Interviewer: The target is a protein-tyrosine-phosphatase from Flavobacteriia: MFTLFKPKKTLVTNFPPNYMDLHSHILPTVDDGAKSFEESLVLLKRLESYGIRKLVLTPHIMEGVWENSNTFLEQRFYELQAYLKKEQFNSITLRLAAEYMLDSNFSTLLKEQQLLTIKDNYILVELSYLSAPVNLYQLLFEIQLAGYKPILAHPERYSFFHQNFKEYHKLKEVGCLFQLNLLSLSDYYGKDVHTISKKLLKANLINFTGMDVHHIKHLNYLEKINNPSIVKLIQPILANNVQFAQEN

The starting binder is a nanobody: QVQLQESGGGLVQAGGSLRLSCAASGRTFDIYSMGWFRQAPGKEREFVAAININGGETYDADSVKGRFAISRDNAKNTVYLQMNSLKPEDTAVYYCAAAYEFAPGYSAKPYDYWGQGTQVTVSS

Backbone model:
């Protein structure tokens, strides 16, 4: 007699093999994320329990708030990797990238240095929650002329787009890719963000996912996402993240 | 952790103004994004305004946009809510809150630390 056990159908039990998370703030003491190497390890162990083995670190780079030069971030990254080796935690492969605010200094960064990429020429960018920069479309054009592929983080979290949904289509038309924050599929950021996250998925506008994890509280809320229709809706998009895990 | 204490509440006539203050003690204030929430009797706590760690970005709920302004003075470990053109429906207990992230999504869930609240009563 065969007994069928149905595992719990939470989002975090549905990560495909070789899923690579594209968005996290686990690099310690560089932004509003992890506050110590010990906290970074706690977060990484929880991610390991979801079956995640590959992760991109995307600290904020934001003028006047987190200047975070490449040299500084690279040094902290090596320190984290040394710490993890000492703690005998080697199950997750880490890559250093950044989450670039499209602020007034960004054009200077784009001209004067190699940007920290997720993989190949993909970069993660974000906007102010107050308003999009007046030159948003010019910046997206310049990013692509410089040879990068821009991924806009958490497009669902910008309330200034919510009453103008066609703007999302325009962004996609000019070559902008979208990374949904998985936490938006809960009620963590509120009903409007949740509703828009589902609308973007149903419109086939979302390319990739990311956890945007800063703290253990984020992972606790992520683990609560268990609505079957939401899990079904996100599954094809989770598979898209696997492409970043391939080695060259 | 941070400890928060609101002040500046009271009774005010409709059309009047009031300035709330929230003093922070404990850990360094400048690592927190700050918010104001309010709760009227028999209603759920609602978002009012949020400000990021250096004051460069603010976000106001639609119900108070153009009338209320959040600001902060990191040298004094204080966040403020300037309330103008007050209406009877603004009557509530106002709470100051702190979060490790800037999350102006109308949810209280990102906010880990809360003040005790200060009563604002707007008479018609």
């Amino acid at each position: 007699m065969f007994t069928l056990f149905k595992p719990k159908k939470t989002l975090v039990t549905n990560f495909p093999p070789n899923y690579m998370d594209l968005h996290s703030h686990i690099l310690p003491t560089v932004d509003d994320g992890a506050k110590s190497f010990e906290e970074s390890l706690v977060l990484l162990k929880r991610l390991e329990s979801y079956g995640i083995r590959k992760l991109v670190l995307t600290p904020h780079i934001m003028e006047g708030v987190w200047e975070n030069s490449n040299t500084f971030l690279e040094q902290r990254f090596y320190e984290l990797q040394a710490y993890l080796k000492k703690e005998q935690f080697n199950s997750i492969t880490l890559r250093l990238a950044a989450e670039y605010m499209l602020d007034s200094n960004f054009s200077t960064l784009l001209k004067e240095q190699q940007l920290l990429t997720i993989k190949d020429n993909y970069i993660l960018v974000e906007l102010s929650y107050l308003s999009a920069p007046v030159n948003l479309y010019q910046l997206l054009f310049e990013i692509q002329l410089a040879g990068y592929k821009p991924i806009l983080a958490h497009p669902e979290r910008y309330s200034f787009f919510h009453q103008n949904f066609k703007e999302y289509h325009k962004l996609k038309e000019v070559g902008c890719l979208f990374q949904l924050n998985l936490l938006s599929l809960s009620d963590y950021y509120g009903k409007d963000v949740h509703t828009i996250s589902k609308k973007l998925l149903k419109a086939n506008l979302i390319n990739f996912t990311g956890m945007d994890v800063h703290h253990i509280k984020h992972l606790n809320y992520l683990e609560k996402i268990n609505n079957p229709s939401i899990v079904k809706l996100i599954q094809p998009i989770l598979a898209n993240n696997v492409q970043f895990a391939q080695e060259n | 952790q941070v400890q928060l204490q609101e002040s500046g509440g009271g009774l005010v006539q409709a059309g009047g103004s009031l300035r709330l203050s929230c003093a922070a003690s404990g850990r360094t204030f400048d690592i927190y994004s700050m918010g104001w929430f309010r709760q009227a009797p028999g209603k759920e706590r609602e978002f009012v305004a949020a400000i990021n760690i250096n004051g460069g970005e603010t976000y106001d709920a639609d119900s108070v946009k153009g009338r209320f302004a959040i600001s902060r003075d990191n040298a004094k470990n204080t966040v403020y809510l300037q309330m103008n053109s007050l209406k009877p429906e603004d009557t509530a207990v106002y709470y100051c809150a702190a979060a490790y992230e800037f999350a102006p999504g109308y949810s209280a869930k990102p906010y880990d630390y809360w003040g005790q609240g200060t009563q604002v009563t707007v008479s018609s």

With residues numbered sequentially along each chain rather than by an antibody scheme, where does it sit?

Designer: Mostly on loops. The nanobody's CDR3 reaches target Lys35, Tyr129 and the stretch from Asp187 to Tyr189, along with the helical residues Arg157, Lys217, His218 and Tyr221. Its CDR2 lies against target Val65, Trp66, Ser128 and Ser159. All the structures and binding effects here come from computation, not measurement.

Interviewer: What happens with Tyr59 to His, Phe102 to Met and Pro110 to Arg together?

Designer: Predicted affinity falls sharply. In the starting design, binder Tyr59 hydrogen-bonds to target Ser159, while Phe102 and Pro110 rest against target Tyr129 and Tyr188. The variant has no reliable modelled placement, so I can't describe new contacts or blame any one substitution.

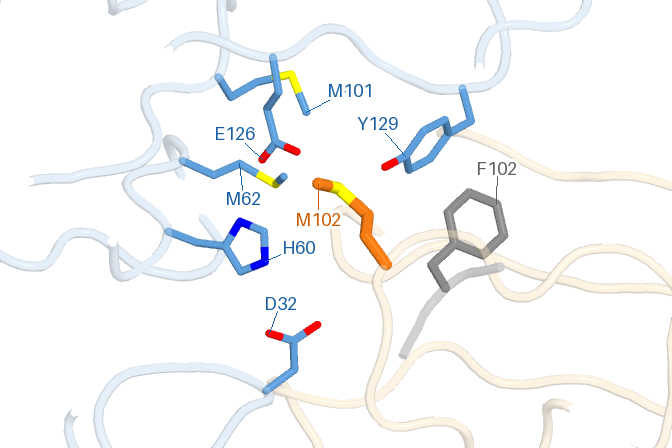
Phe102 to Met near target Asp32, His60, Met62 and Tyr129, with the old side chain gray, the new one orange and target residues blue. In every panel, a dashed line is a polar contact in that particular model; the text goes by what most predictions agree on, which may be fewer bonds.

Interviewer: How about Ile53 to Phe, Ala103 to Gln and Lys109 to His?

Designer: The combination is predicted to be harmless, with no real gain. Binder Phe53 covers target Val65 and Trp66 as isoleucine does, and position 103 shifts from target Tyr189 toward Tyr129 and Arg157. Binder His109 gives up lysine's salt bridge to target Asp187 but hydrogen-bonds to that residue's backbone and to Tyr221. These exchanges may cancel out. The starting sequence remains our working design.

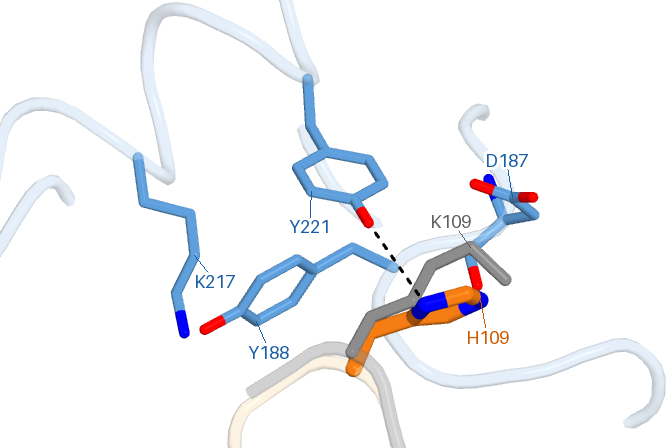
Lys109 to His beside target Asp187, Tyr188, Lys217 and Tyr221.

Interviewer: And Tyr59 to Trp on its own?

Designer: Predicted affinity hardly moves. This CDR2 residue trades its hydrogen bond with target Ser159 for packing against target Tyr129. The larger ring seems to recover about what is lost, and we keep tyrosine.

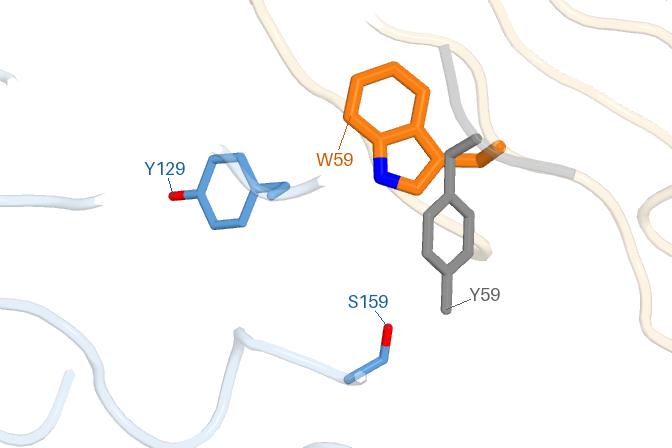
Tyr59 to Trp with target Tyr129 and Ser159.

Interviewer: What about combining Tyr59 to His, Tyr100 to Arg and Asp112 to Tyr?

Designer: The predicted effect is strongly negative, and the binder's position becomes uncertain. The substitutions remove the tyrosines lying against target Ser159 and Lys35, and the aspartate paired with target Lys217. Adding positive charge and removing negative charge near lysines could be unfavorable, though His59 appears in both poorly placed variants and may contribute.

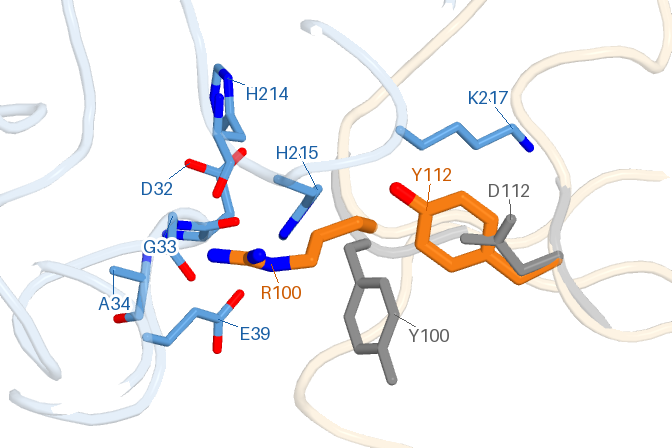
Tyr100 to Arg and Asp112 to Tyr, overlaid on the earlier design's pose, near target Asp32, Glu39, His215 and Lys217.

Interviewer: What does Phe102 to Tyr do?

Designer: It is predicted to be helpful. In CDR3, the phenylalanine lies against target Tyr129, with its backbone bonded to Arg157. The tyrosine instead meets target Met62, Val65 and Trp66, and its backbone bonds to Asp32. Binder Tyr100 also gains a hydrogen bond to the backbone of target Asp31. The added hydroxyl apparently favors a different seating, with the ring on a hydrophobic patch. This becomes the working design.

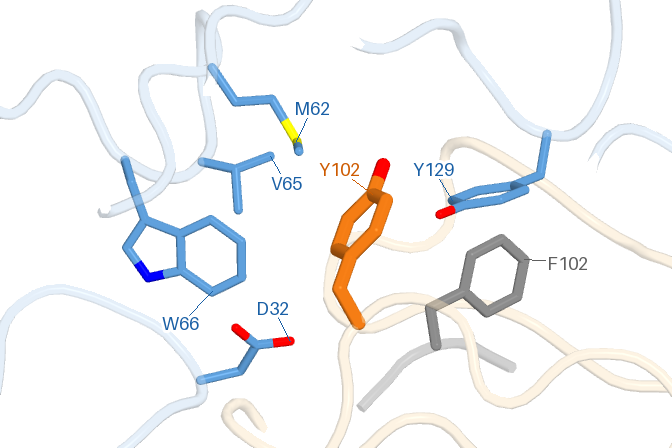
Phe102 to Tyr among target Asp32, Met62, Val65, Trp66 and Tyr129.

Interviewer: And next door, Ala103 to Glu?

Designer: Predicted affinity falls. Binder Ala103 now touches target Tyr129 and bonds through its backbone to Arg157, and glutamate does the same, so the contacts don't explain the loss. Perhaps the carboxylate is partly shielded from water without gaining a salt bridge. Alanine stays.

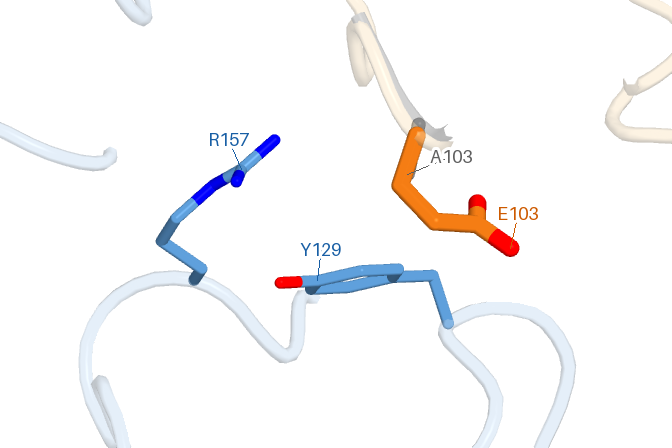
Ala103 to Glu beside target Tyr129 and Arg157.

Interviewer: How does Tyr100 to Glu fare?

Designer: The predicted effect is neutral. Binder Tyr100 hydrogen-bonds to the backbones of target Asp31 and Gly33 and leans on Asp32 and Lys35, whereas glutamate only grazes those last two. That suggests the tyrosine's contacts add little overall. The working design is unchanged.

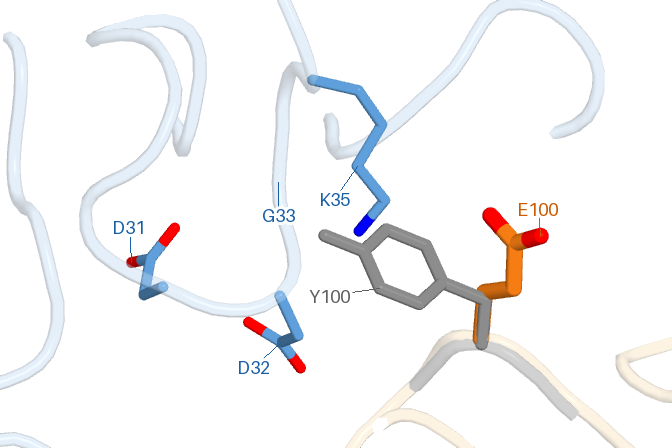
Tyr100 to Glu near target Asp31, Asp32, Gly33 and Lys35.

Interviewer: In CDR2, what comes of Gly55 to Leu?

Designer: Predicted affinity rises. Glycine makes no lasting contact, while leucine reaches target Gly64 and Val65, plausibly covering exposed nonpolar surface. Binder Asp30 also gains contact with target Lys35, and binder Tyr32 with target Asp32 and Trp66. In exchange, binder Ile53 leaves target Trp66 and binder Glu57 leaves Ser128, so the benefit may involve a broader resettling. Leu55 joins the working design.

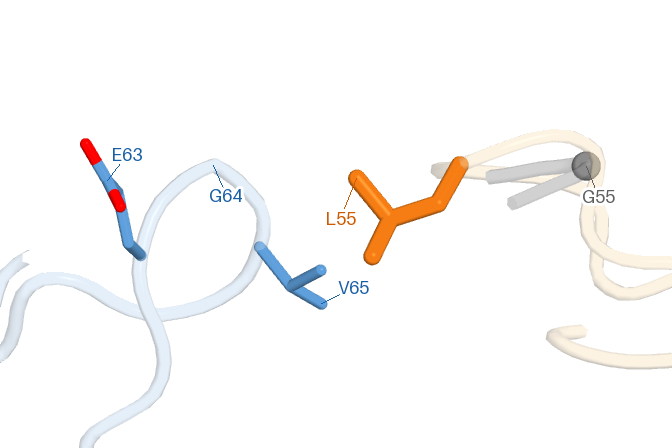
Gly55 to Leu beside target Glu63, Gly64 and Val65.

Interviewer: Back in CDR3, what about Pro110 to Asn?

Designer: That is predicted to be very harmful. Proline sits against target Tyr188 and Tyr189. Asparagine keeps the backbone bond to target Lys217 and adds a hydrogen bond to Tyr188's backbone, but loses Tyr189. Binder Glu101 also stops packing against target Tyr188 and His218, and binder Ser107 loses its bond to Tyr188. I infer that a polar side chain suits this aromatic surface poorly and unsettles the loop. We keep proline.

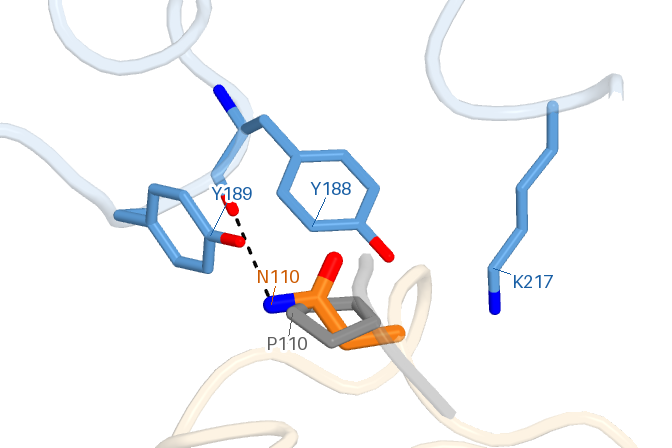
Pro110 to Asn with target Tyr188, Tyr189 and Lys217.

Interviewer: Suppose we make Tyr100 to Phe, Glu101 to Met and Gly105 to Leu?

Designer: Predicted affinity falls steeply, and no dependable arrangement of the complex emerges. In the working design, binder Tyr100 touches target Lys35, and Gly105 only brushes target Arg157. Binder Glu101 hydrogen-bonds to target Tyr188, Tyr189 and His218, which methionine's side chain could not reproduce. That is a plausible cause, but crowding by leucine is possible too, and nothing separates them.

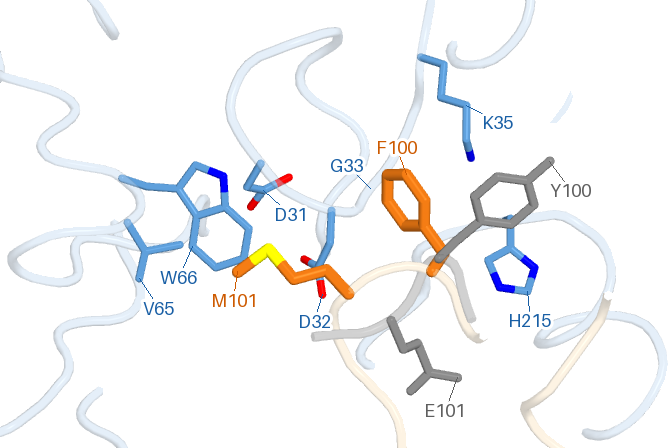
Glu101 to Met and Tyr100 to Phe, overlaid on the earlier design's pose, near target Asp32, Lys35, Trp66 and His215.

Interviewer: In CDR1, what does Tyr32 to Val do?

Designer: The predicted effect is negative. Binder Tyr32 lies against target Asp32 and Trp66 and hydrogen-bonds to the tryptophan. Valine, shorter and lacking a hydroxyl, scarcely reaches the aspartate. Binder Asp30 and Glu101 lose contacts too, and gains at target Ser128 and Tyr129 apparently don't compensate. Tyrosine stays.

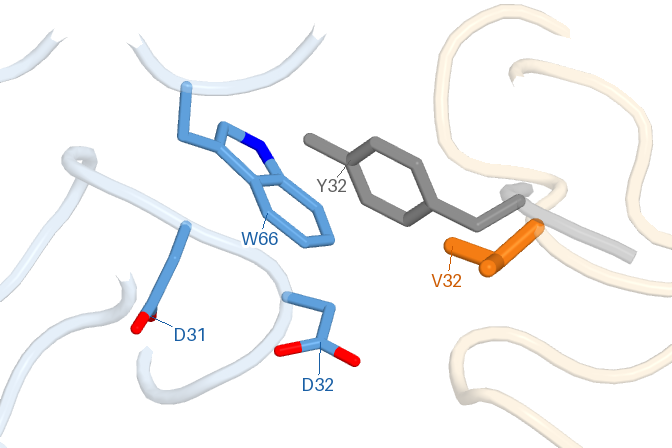
Tyr32 to Val near target Asp31, Asp32 and Trp66.

Interviewer: What about Tyr100 to Glu, Gly105 to Ser and Pro110 to Val together?

Designer: Together they are predicted to be helpful. Binder Glu100 forms a salt bridge with target Lys35, where tyrosine only touches it. Binder Ser105 grazes target Tyr189 instead of Arg157, and Val110 preserves proline's contacts with target Tyr188, Tyr189 and Lys217. Elsewhere, binder Leu55 gains target Met62 and binder Tyr102 gains Tyr129, while binder Tyr32 and Glu101 lose hydrogen bonds to target Trp66 and Tyr189. Glu100 alone is neutral in an earlier background, so I can't credit the salt bridge or any single substitution. All three enter the working design.

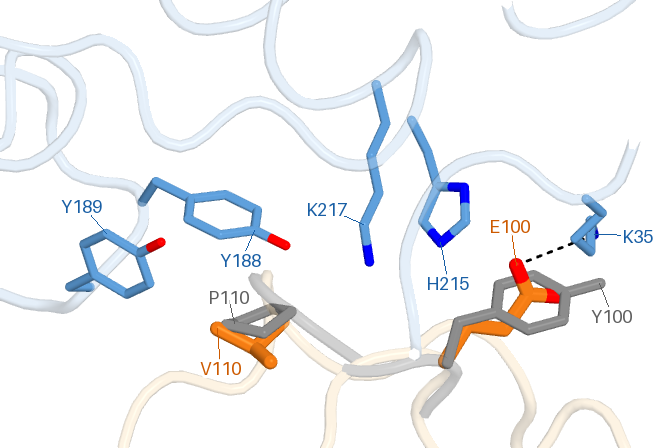
Pro110 to Val and Tyr100 to Glu with target Lys35, Tyr188, Tyr189 and Lys217.

Interviewer: How about Asp30 to His?

Designer: Predicted affinity is essentially level. This CDR1 residue loses its salt bridge to target Lys35 but still rests against it, and binder Tyr59 picks up target Leu130. The bridge may be dispensable with binder Glu100 available to that lysine. We keep aspartate.

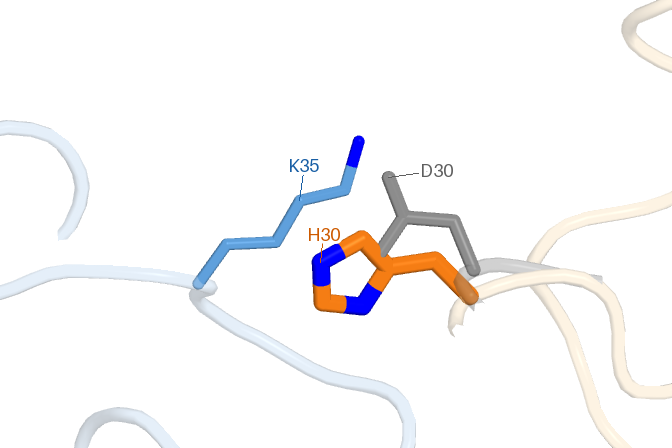
Asp30 to His beside target Lys35.

Interviewer: And Leu55 to Lys?

Designer: It is predicted to be harmless, though no improvement. Leucine touches target Met62 and Val65, and lysine keeps only Val65, while binder Tyr102 trades target Tyr129 for Val65. Lysine's hydrocarbon stem can probably stand in for leucine here. Leucine stays.

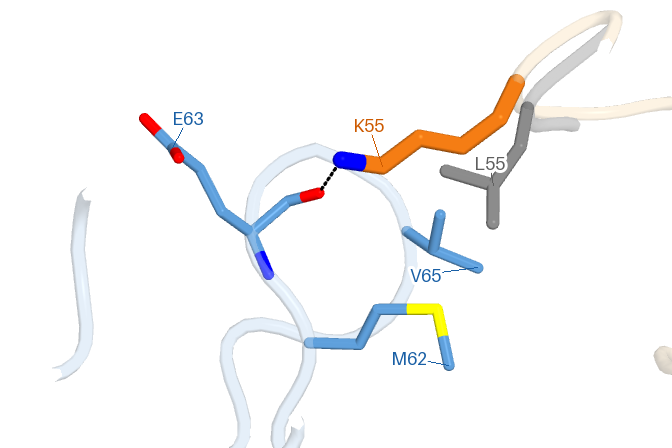
Leu55 to Lys near target Met62, Glu63 and Val65.

Interviewer: Which design comes out best overall?

Designer: The one carrying Gly55 to Leu, Tyr100 to Glu, Phe102 to Tyr, Gly105 to Ser and Pro110 to Val. Its predicted affinity is far above the start's, and its interface is modelled with confidence.

Its sequence is: QVQLQESGGGLVQAGGSLRLSCAASGRTFDIYSMGWFRQAPGKEREFVAAININLGETYDADSVKGRFAISRDNAKNTVYLQMNSLKPEDTAVYYCAAAEEYAPSYSAKVYDYWGQGTQVTVSS

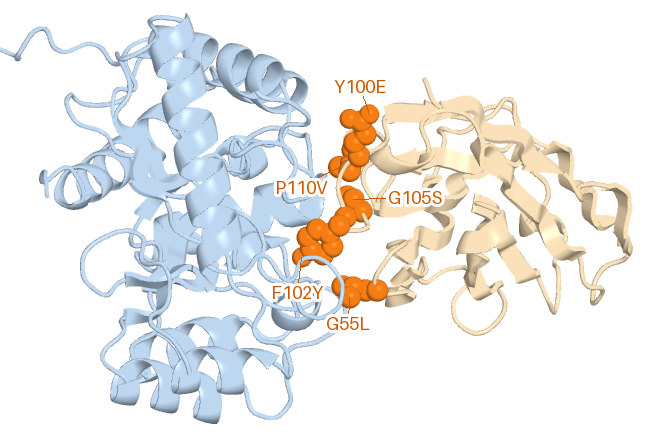
The whole final complex, with the target pale blue, the binder pale orange and side chains that differ from the start as orange spheres.

Interviewer: So what does this target want from a binder?

Designer: The predictions favor coverage of the target's Met62, Val65 and Trp66 patch, using tyrosines at binder positions 32 and 102 and a side chain with nonpolar reach at 55. In the final model, binder Tyr102 also meets target His60 and Tyr129 and hydrogen-bonds to Glu126. Against target Tyr188 and Tyr189, they favor a compact nonpolar residue at binder 110, proline or valine.

The best design also keeps binder Glu101 bonded to target Tyr188 and His218, and pairs charges: binder Asp30 and Glu100 with target Lys35, Glu101 and Asp112 with target Lys217, and Lys109 with target Asp187. Those pairs aren't all essential, since binder positions 30 and 109 tolerate histidine, the latter in combination.

The predictions argue against asparagine at binder 110, glutamate at 103 and shrinking Tyr32 to valine. They also suggest caution with His59 or with removing Glu101 or Asp112, though that evidence comes only from combined substitutions.